Q: Which surface of the target, a Bacteroidota lipoprotein, does this nanobody cover?

A: A helical stretch, with neighbouring loops and strands. All structures and binding effects here come from prediction, not from laboratory experiments.

Q: The target sequence is: MRKKHLLYTVALLLAFSSCHRSLEDRAARECKEYTERKCPTPDVNNTRMDSMVFEPSSRTIHYYHTLLGVADNEKAVTSKKAELRRALGEALKADPGTKGYKDAGFSFRYTYHSEKAPSKVLFDVTYTAKDYQR

The starting binder is: QVQLAESGGGLVQPGGSLRLSCSASGGFDDYLFIGWYRQAPGKQRELVASIFNINGLLTNYADSVKGRFTISRDNVEKRVYLEMNNLKPEDTAVYYCNADGDEGDYWGQGTQVTVSS

Predicted starting complex, target first:
Amino acid sequence: MRKKHLLYTVALLLAFSSCHRSLEDRAARECKEYTERKCPTPDVNNTRMDSMVFEPSSRTIHYYHTLLGVADNEKAVTSKKAELRRALGEALKADPGTKGYKDAGFSFRYTYHSEKAPSKVLFDVTYTAKDYQR
Amino acid sequence: QVQLAESGGGLVQPGGSLRLSCSASGGFDDYLFIGWYRQAPGKQRELVASIFNINGLLTNYADSVKGRFTISRDNVEKRVYLEMNNLKPEDTAVYYCNADGDEGDYWGQGTQVTVSS
Repeated sequence: MRKKHLLYTVALLLAFSSCHRSLEDRAARECKEYTERKCPTPDVNNTRMDSMVFEPSSRTIHYYHTLLGVADNEKAVTSKKAELRRALGEALKADPGTKGYKDAGFSFRYTYHSEKAPSKVLFDVTYTAKDYQR
Repeated sequence: QVQLAESGGGLVQPGGSLRLSCSASGGFDDYLFIGWYRQAPGKQRELVASIFNINGLLTNYADSVKGRFTISRDNVEKRVYLEMNNLKPEDTAVYYCNADGDEGDYWGQGTQVTVSS
């Protein structure tokens, strides 16, 4: 009776610990695993994801991309900057995969570099909870 | 010189449907942005729906048309479509196709949509 009760208590505590690990630890692990297993992603629609990084001090999931081909165009990106900010924000709102992080108030940053000039940032935006309300 | 040509406008009753089409002589692969705008009399031109040719083809809609309108692109037919369902009188406007890319920002001449009983 005592040993079985203690065993169930320990198992329950471990299950709770596993279920209640910090979201920051989960974000860090998921960003690392995605980067190692999937990045650089295939070039789809003039875009490659190079990495996904969790920044713990700001609680930010930071996506790094490279724009290729017709999207590697500073003039066009600048001309449609407000529209791009809106479109990315709507995609973030609609993404069920980030719901837990959005509910916890995480920030999301998107940085897009030029393939032709890799040190050049063509677009950089950060969304906070105020931007994506869920 | 790039020409965008809209078609598919017309008169429709409230609750009806229309499909607008935009063609470009070289297709749409060379543009970062493709959008449908509309302008009602006495109002400023407004973005209705858009596609960015980045990521997974980022689409976006004005709040007033979300759930009723769908933008799509057909690379084989070299067309962009705006499927408009459950049309309302406030959707009455001239609809313009816009494409922005390497050679510049191009606009069609517009197609009239009128929603009236």

How are residues identified?

A: Numbering runs sequentially along each chain, without an antibody scheme. Mutations are always in the binder.

Q: The first step is F52H/L58Q, in CDR2. Phe52 packs against the target's Lys80, Glu83, Leu84 and Ala87, and Leu58 against its Ala87 and Leu88. How should the variant rank against the start?

A: Far below it in predicted binding. No reliable pose emerges. Polar replacements probably suit this largely hydrophobic helix face poorly, though neither is tested alone.

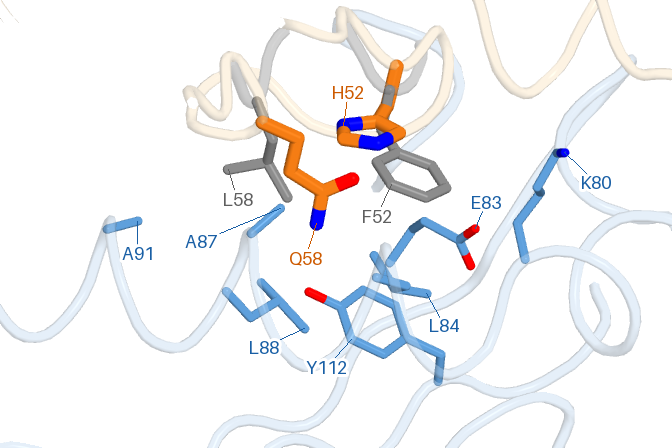
F52H/L58Q laid onto the earlier pose near target Lys80, Leu84, Ala87 and Leu88, with old side chains gray, new ones orange and target residues blue. In every panel, a dashed line is a polar contact in that particular model; a bond that most other predictions lack is treated as absent in the text.

Q: In N53S/G56L, Asn53 starts with backbone and side-chain hydrogen bonds to the target's Asn46, while Gly56 grazes its Asn45. Is predicted binding better, worse or the same?

A: Far worse, with no dependable placement of the binder. Serine may be too short, or leucine may strain a turn that needs glycine.

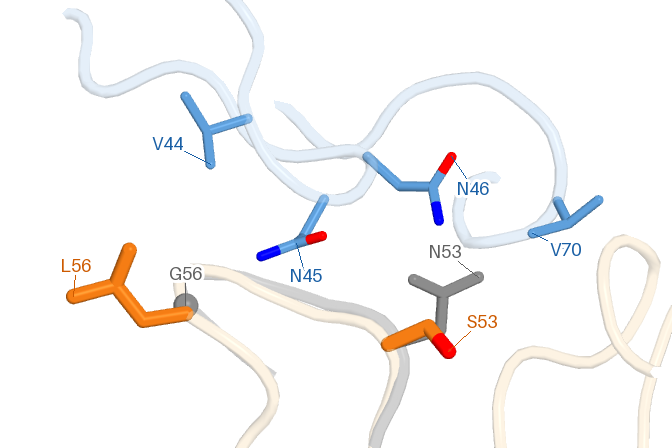
N53S/G56L beside target Val44, Asn45, Asn46 and Val70.

Q: N53A alone changes that same partner of the target's Asn46. Is modelled binding worse or better?

A: Far worse, again without a trustworthy pose. This isolates Asn53, whose amide probably helps hold CDR2 in shape against the target loop.

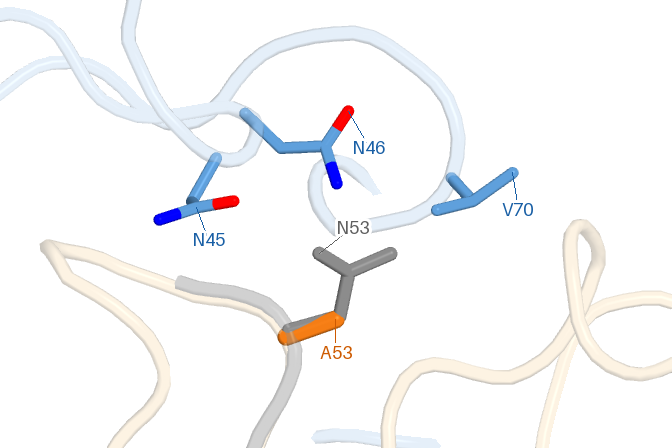
N53A beside target Asn45, Asn46 and Val70.

Q: L57E replaces a CDR2 leucine resting against the target's Asn45. Is it expected to outperform the start?

A: Yes, and it becomes the best design so far. Glu57 only brushes Asn45, and binder Asn55 loses its backbone hydrogen bond to that residue, so contacts do not explain the gain. A charged side chain may suit this polar edge.

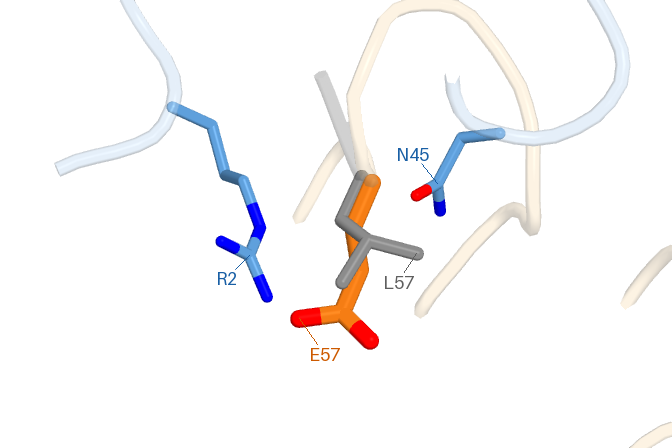
L57E with target Arg2 and Asn45.

Q: F52A/E57N changes the ring on the target helix and the glutamate skimming the target's Asn45. What does it do to binding?

A: It is predicted to impair binding severely, leaving no convincing pose. Alanine would remove most of the ring's packing, a plausible cause, although position 57 also loses its charge.

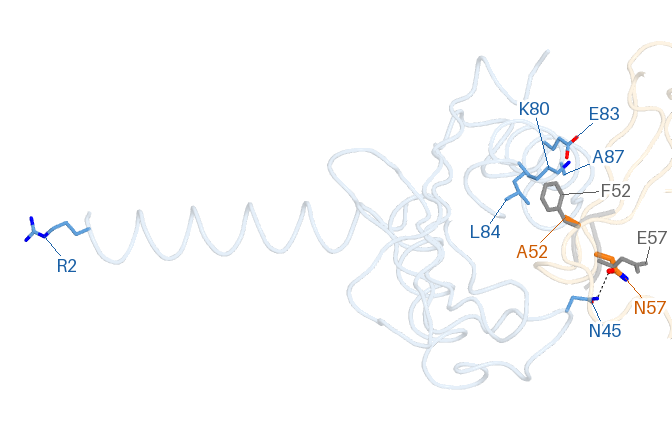
F52A/E57N with target Asn45, Lys80, Glu83, Leu84 and Ala87.

Q: G101E/D105R is in CDR3. Gly101 makes a backbone hydrogen bond to the target's Asn73, and Asp105 a salt bridge to its Lys80. Where should the variant rank?

A: Below the best design so far, by prediction. Neither new residue keeps steady target contact, and binder Tyr37 and Leu47 lose the target's Glu83, while Leu58 loses Ala87. Arginine may be repelled by Lys80, but the two effects cannot be separated.

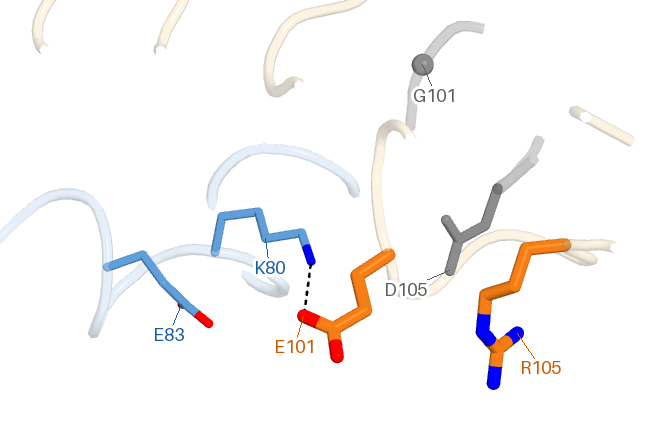
G101E/D105R near target Lys80 and Glu83, with the old binder laid onto the new pose.

Q: N53Q/G101N changes residues with backbone hydrogen bonds to the target's Asn46 and Asn73, respectively. Is predicted binding better, worse or the same?

A: Worse. Gln53 keeps its bond, but Asn101 merely grazes Asn73 and Ala76. Binder Asp100 loses its salt bridge to the target's Lys80, and Asp102 trades a hydrogen bond to Asn73 for packing. That suggests a disturbed CDR3, without clearing Gln53.

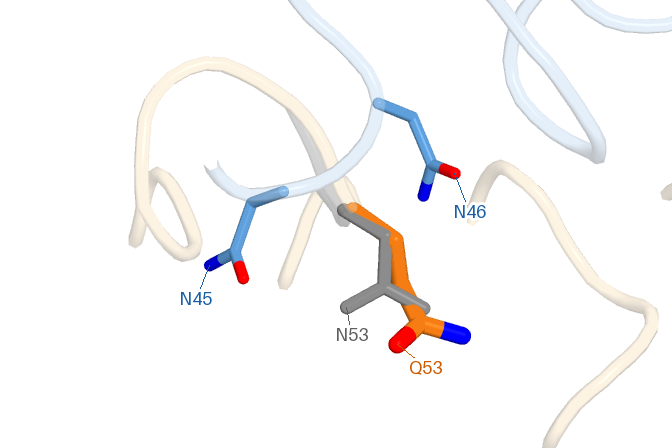
N53Q beside target Asn45 and Asn46.

Q: In F52W/N55G, Phe52 lies on the helix, while Asn55 has a backbone hydrogen bond to the target's Thr47 and both hydrogen-bonds to and packs against its Tyr112. Is modelled binding worse or better?

A: Better, so both mutations join L57E in the best design so far. Trp52 covers the same four helix residues. Gly55 gives up Tyr112 but bonds through its backbone to Asn45 and Thr47, and binder Tyr37 loses a hydrogen bond to the target's Glu83. A broader ring and a more pliable turn could each help.

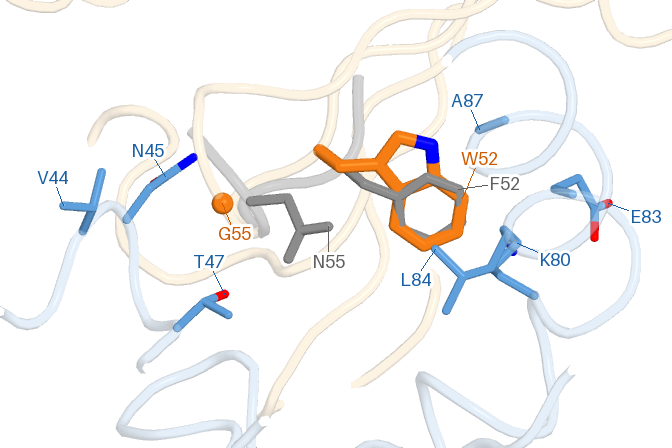
F52W/N55G with target Asn45, Thr47, Lys80, Glu83, Leu84 and Ala87.

Q: N98P replaces a CDR3 asparagine hydrogen-bonded to the target's Lys80. Is it expected to outperform the best design so far?

A: No, it underperforms. Pro98 has no lasting target contact. Binder Asn60 switches its hydrogen bond from the target's Arg86 to Glu83, Asp63 loses its salt bridge to Arg86, and Asp100 leaves Ala76. Proline lacks the side-chain amide and may also distort the loop's base.

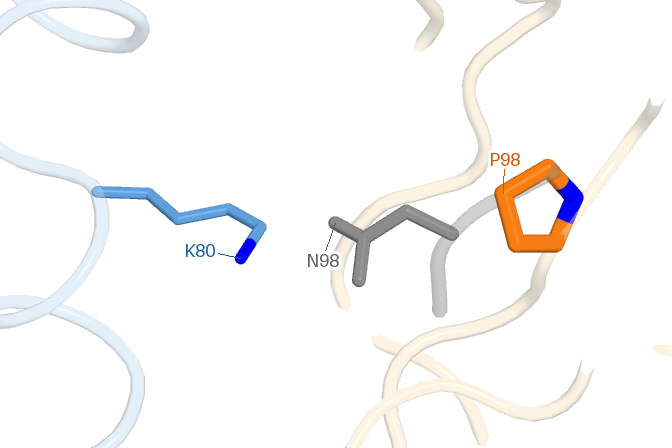
N98P beside target Lys80.

Q: G55N/G101T changes two glycines, the first bonded to the target's Asn45 and Thr47, the second to its Asn73. What does it do to binding?

A: Predicted binding is about unchanged, and the pair is not kept. Asn55 regains Tyr112, while Thr101 makes no steady contact. Binder Tyr31 and Asn53 gain hydrogen bonds to the target's Asn46 and Asn45, perhaps offsetting contacts lost by Leu32, Asn98 and Asp100. Neither glycine appears indispensable.

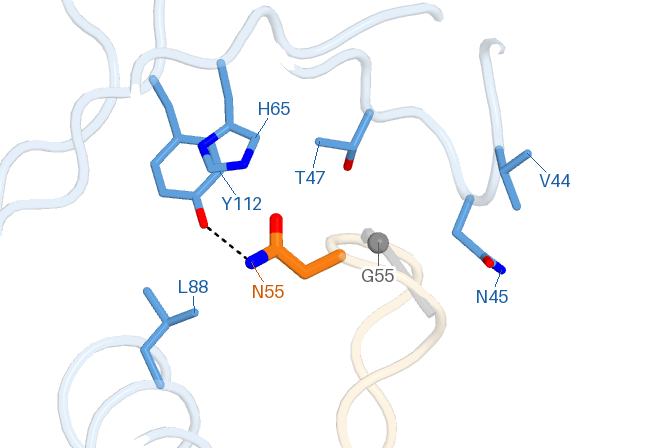
G55N with target Asn45, Thr47 and Tyr112.

Q: D102G removes a CDR3 aspartate that just brushes the target's Asn73. How should it rank?

A: About level in the predictions, so Asp102 stays. Gly102 lightly touches the target's Asn73, Lys75 and Ala76. The target's Lys80 gains a hydrogen bond from binder Tyr37 and loses the Asp100 salt bridge, possibly an even trade.

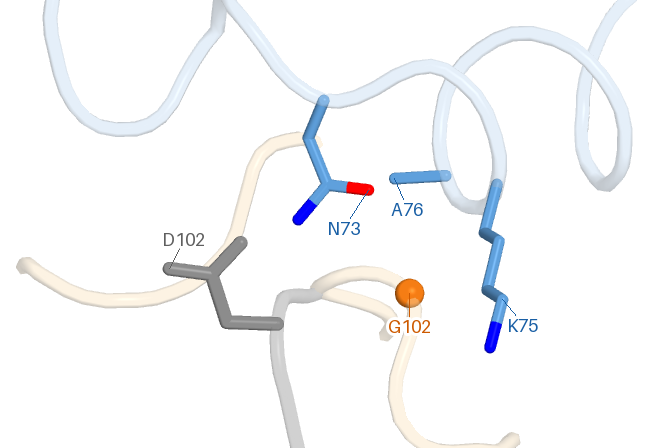
D102G near target Asn73, Lys75 and Ala76, with the old binder laid onto the new pose.

Q: Y31W/L32S is in CDR1. Tyr31 grazes the target's Val70, and Leu32 nestles against its Ala71, Ala76 and Val77. Is predicted binding better, worse or the same?

A: Far worse, and the binder finds no reliable pose. Serine probably cannot fill leucine's hydrophobic niche, though the bulkier tryptophan may contribute.

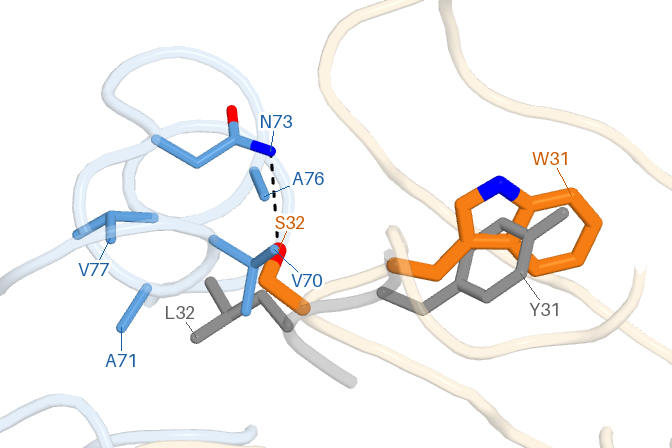
Y31W/L32S with target Val70, Ala71, Ala76 and Val77.

Q: N98L/G101R changes hydrogen-bond partners of the target's Lys80 and Asn73. Is modelled binding worse or better?

A: Worse. Leu98 hardly reaches Lys80, Arg101 holds no steady contact, and binder Asp100 leaves the target's Ala76. Leucine cannot accept lysine's hydrogen bond, and arginine may be unwelcome near that positive charge.

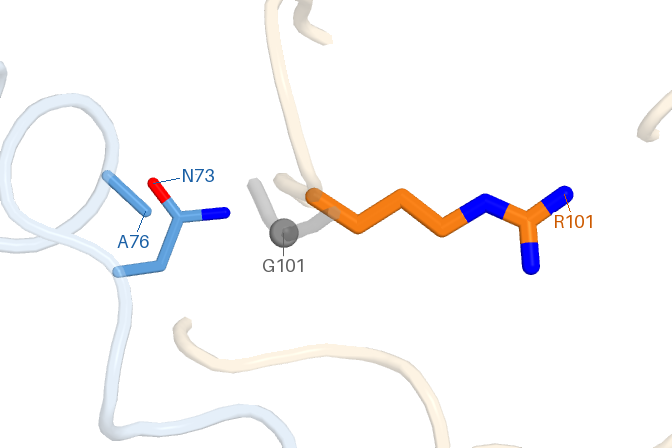
G101R near target Asn73 and Ala76.

Q: N53Q/N98Y replaces the asparagines bonded to the target's Asn46 and Lys80. Is it expected to outperform the best design so far?

A: No, it falls far short. Gln53 keeps the backbone bond, and Tyr98 both hydrogen-bonds to and packs against Lys80. However, binder Asn60 and Gly101 lose their bonds to the target's Arg86 and Asn73. The larger side chains may shift the binder despite preserving local contacts.

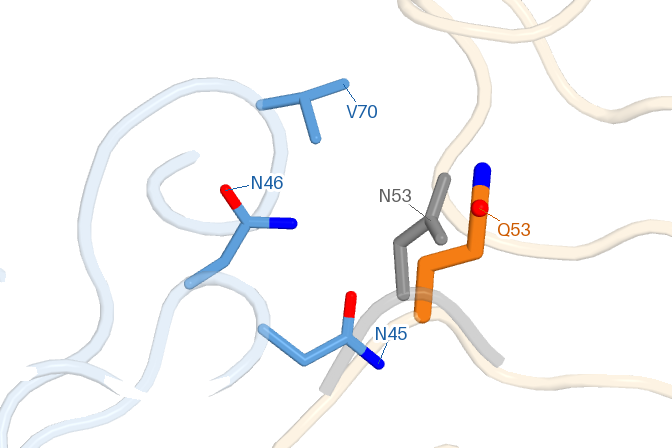
N53Q with target Asn45, Asn46 and Val70.

Q: E57Q changes the glutamate that lightly touches the target's Asn45. What does it do to binding?

A: It is predicted to impair binding. Gln57 still grazes Asn45, and binder Ile54 even gains a backbone hydrogen bond to it. Contacts do not explain the drop, but since glutamate beats both leucine and similarly sized glutamine, its negative charge probably matters.

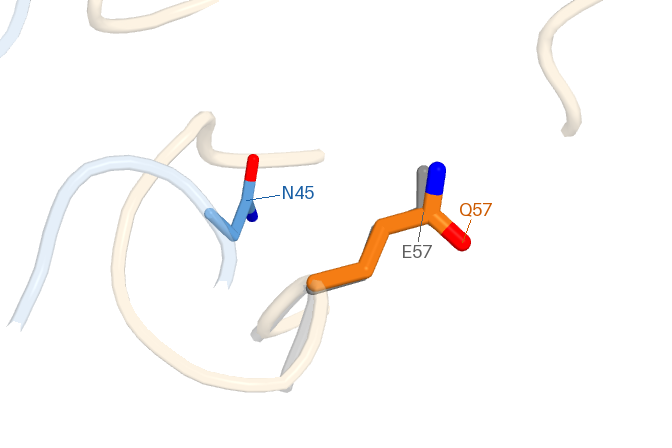
E57Q beside target Asn45.

Q: Which design is best overall?

A: The one carrying F52W/N55G/L57E. It is predicted to bind far better than the start, with moderate confidence in its interface.

Its sequence is: QVQLAESGGGLVQPGGSLRLSCSASGGFDDYLFIGWYRQAPGKQRELVASIWNIGGELTNYADSVKGRFTISRDNVEKRVYLEMNNLKPEDTAVYYCNADGDEGDYWGQGTQVTVSS

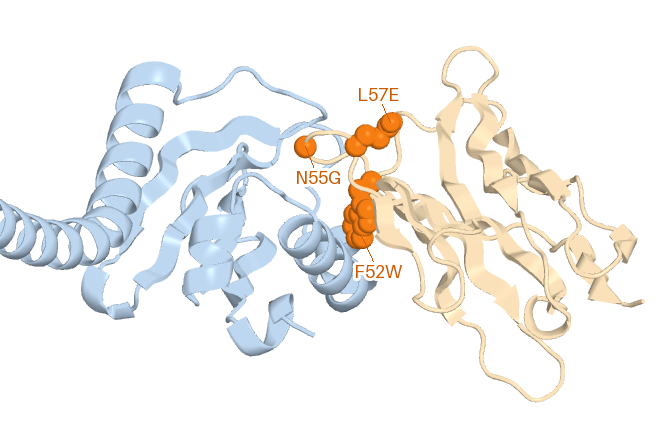
The whole final complex, with the target pale blue, the binder pale orange and side chains that differ from the start as orange spheres.

Q: What does this target want from a binder?

A: The predictions favor hydrophobic cover along the target helix: a large aromatic at binder position 52 over Leu84 and Ala87, Leu58 against Leu88, and Leu32 against Ala76 and Val77. Beside the target's Asn45 and Asn46, they favor asparagine at 53 and a negative charge at 57, with glycine or asparagine workable at 55.

The target's Lys80 is best met by compact polar or acidic groups, here Asn98, Asp100 and Asp105. Framework Asp63 and Lys66 pair with its Arg86 and Glu90, while position 102 tolerates losing its side chain.

The predictions argue against alanine at 53, proline at 98 and glutamine at 57. On weaker evidence from paired mutations, they also disfavor small or polar replacements at 32, 52 and 58, and added positive charge in CDR3.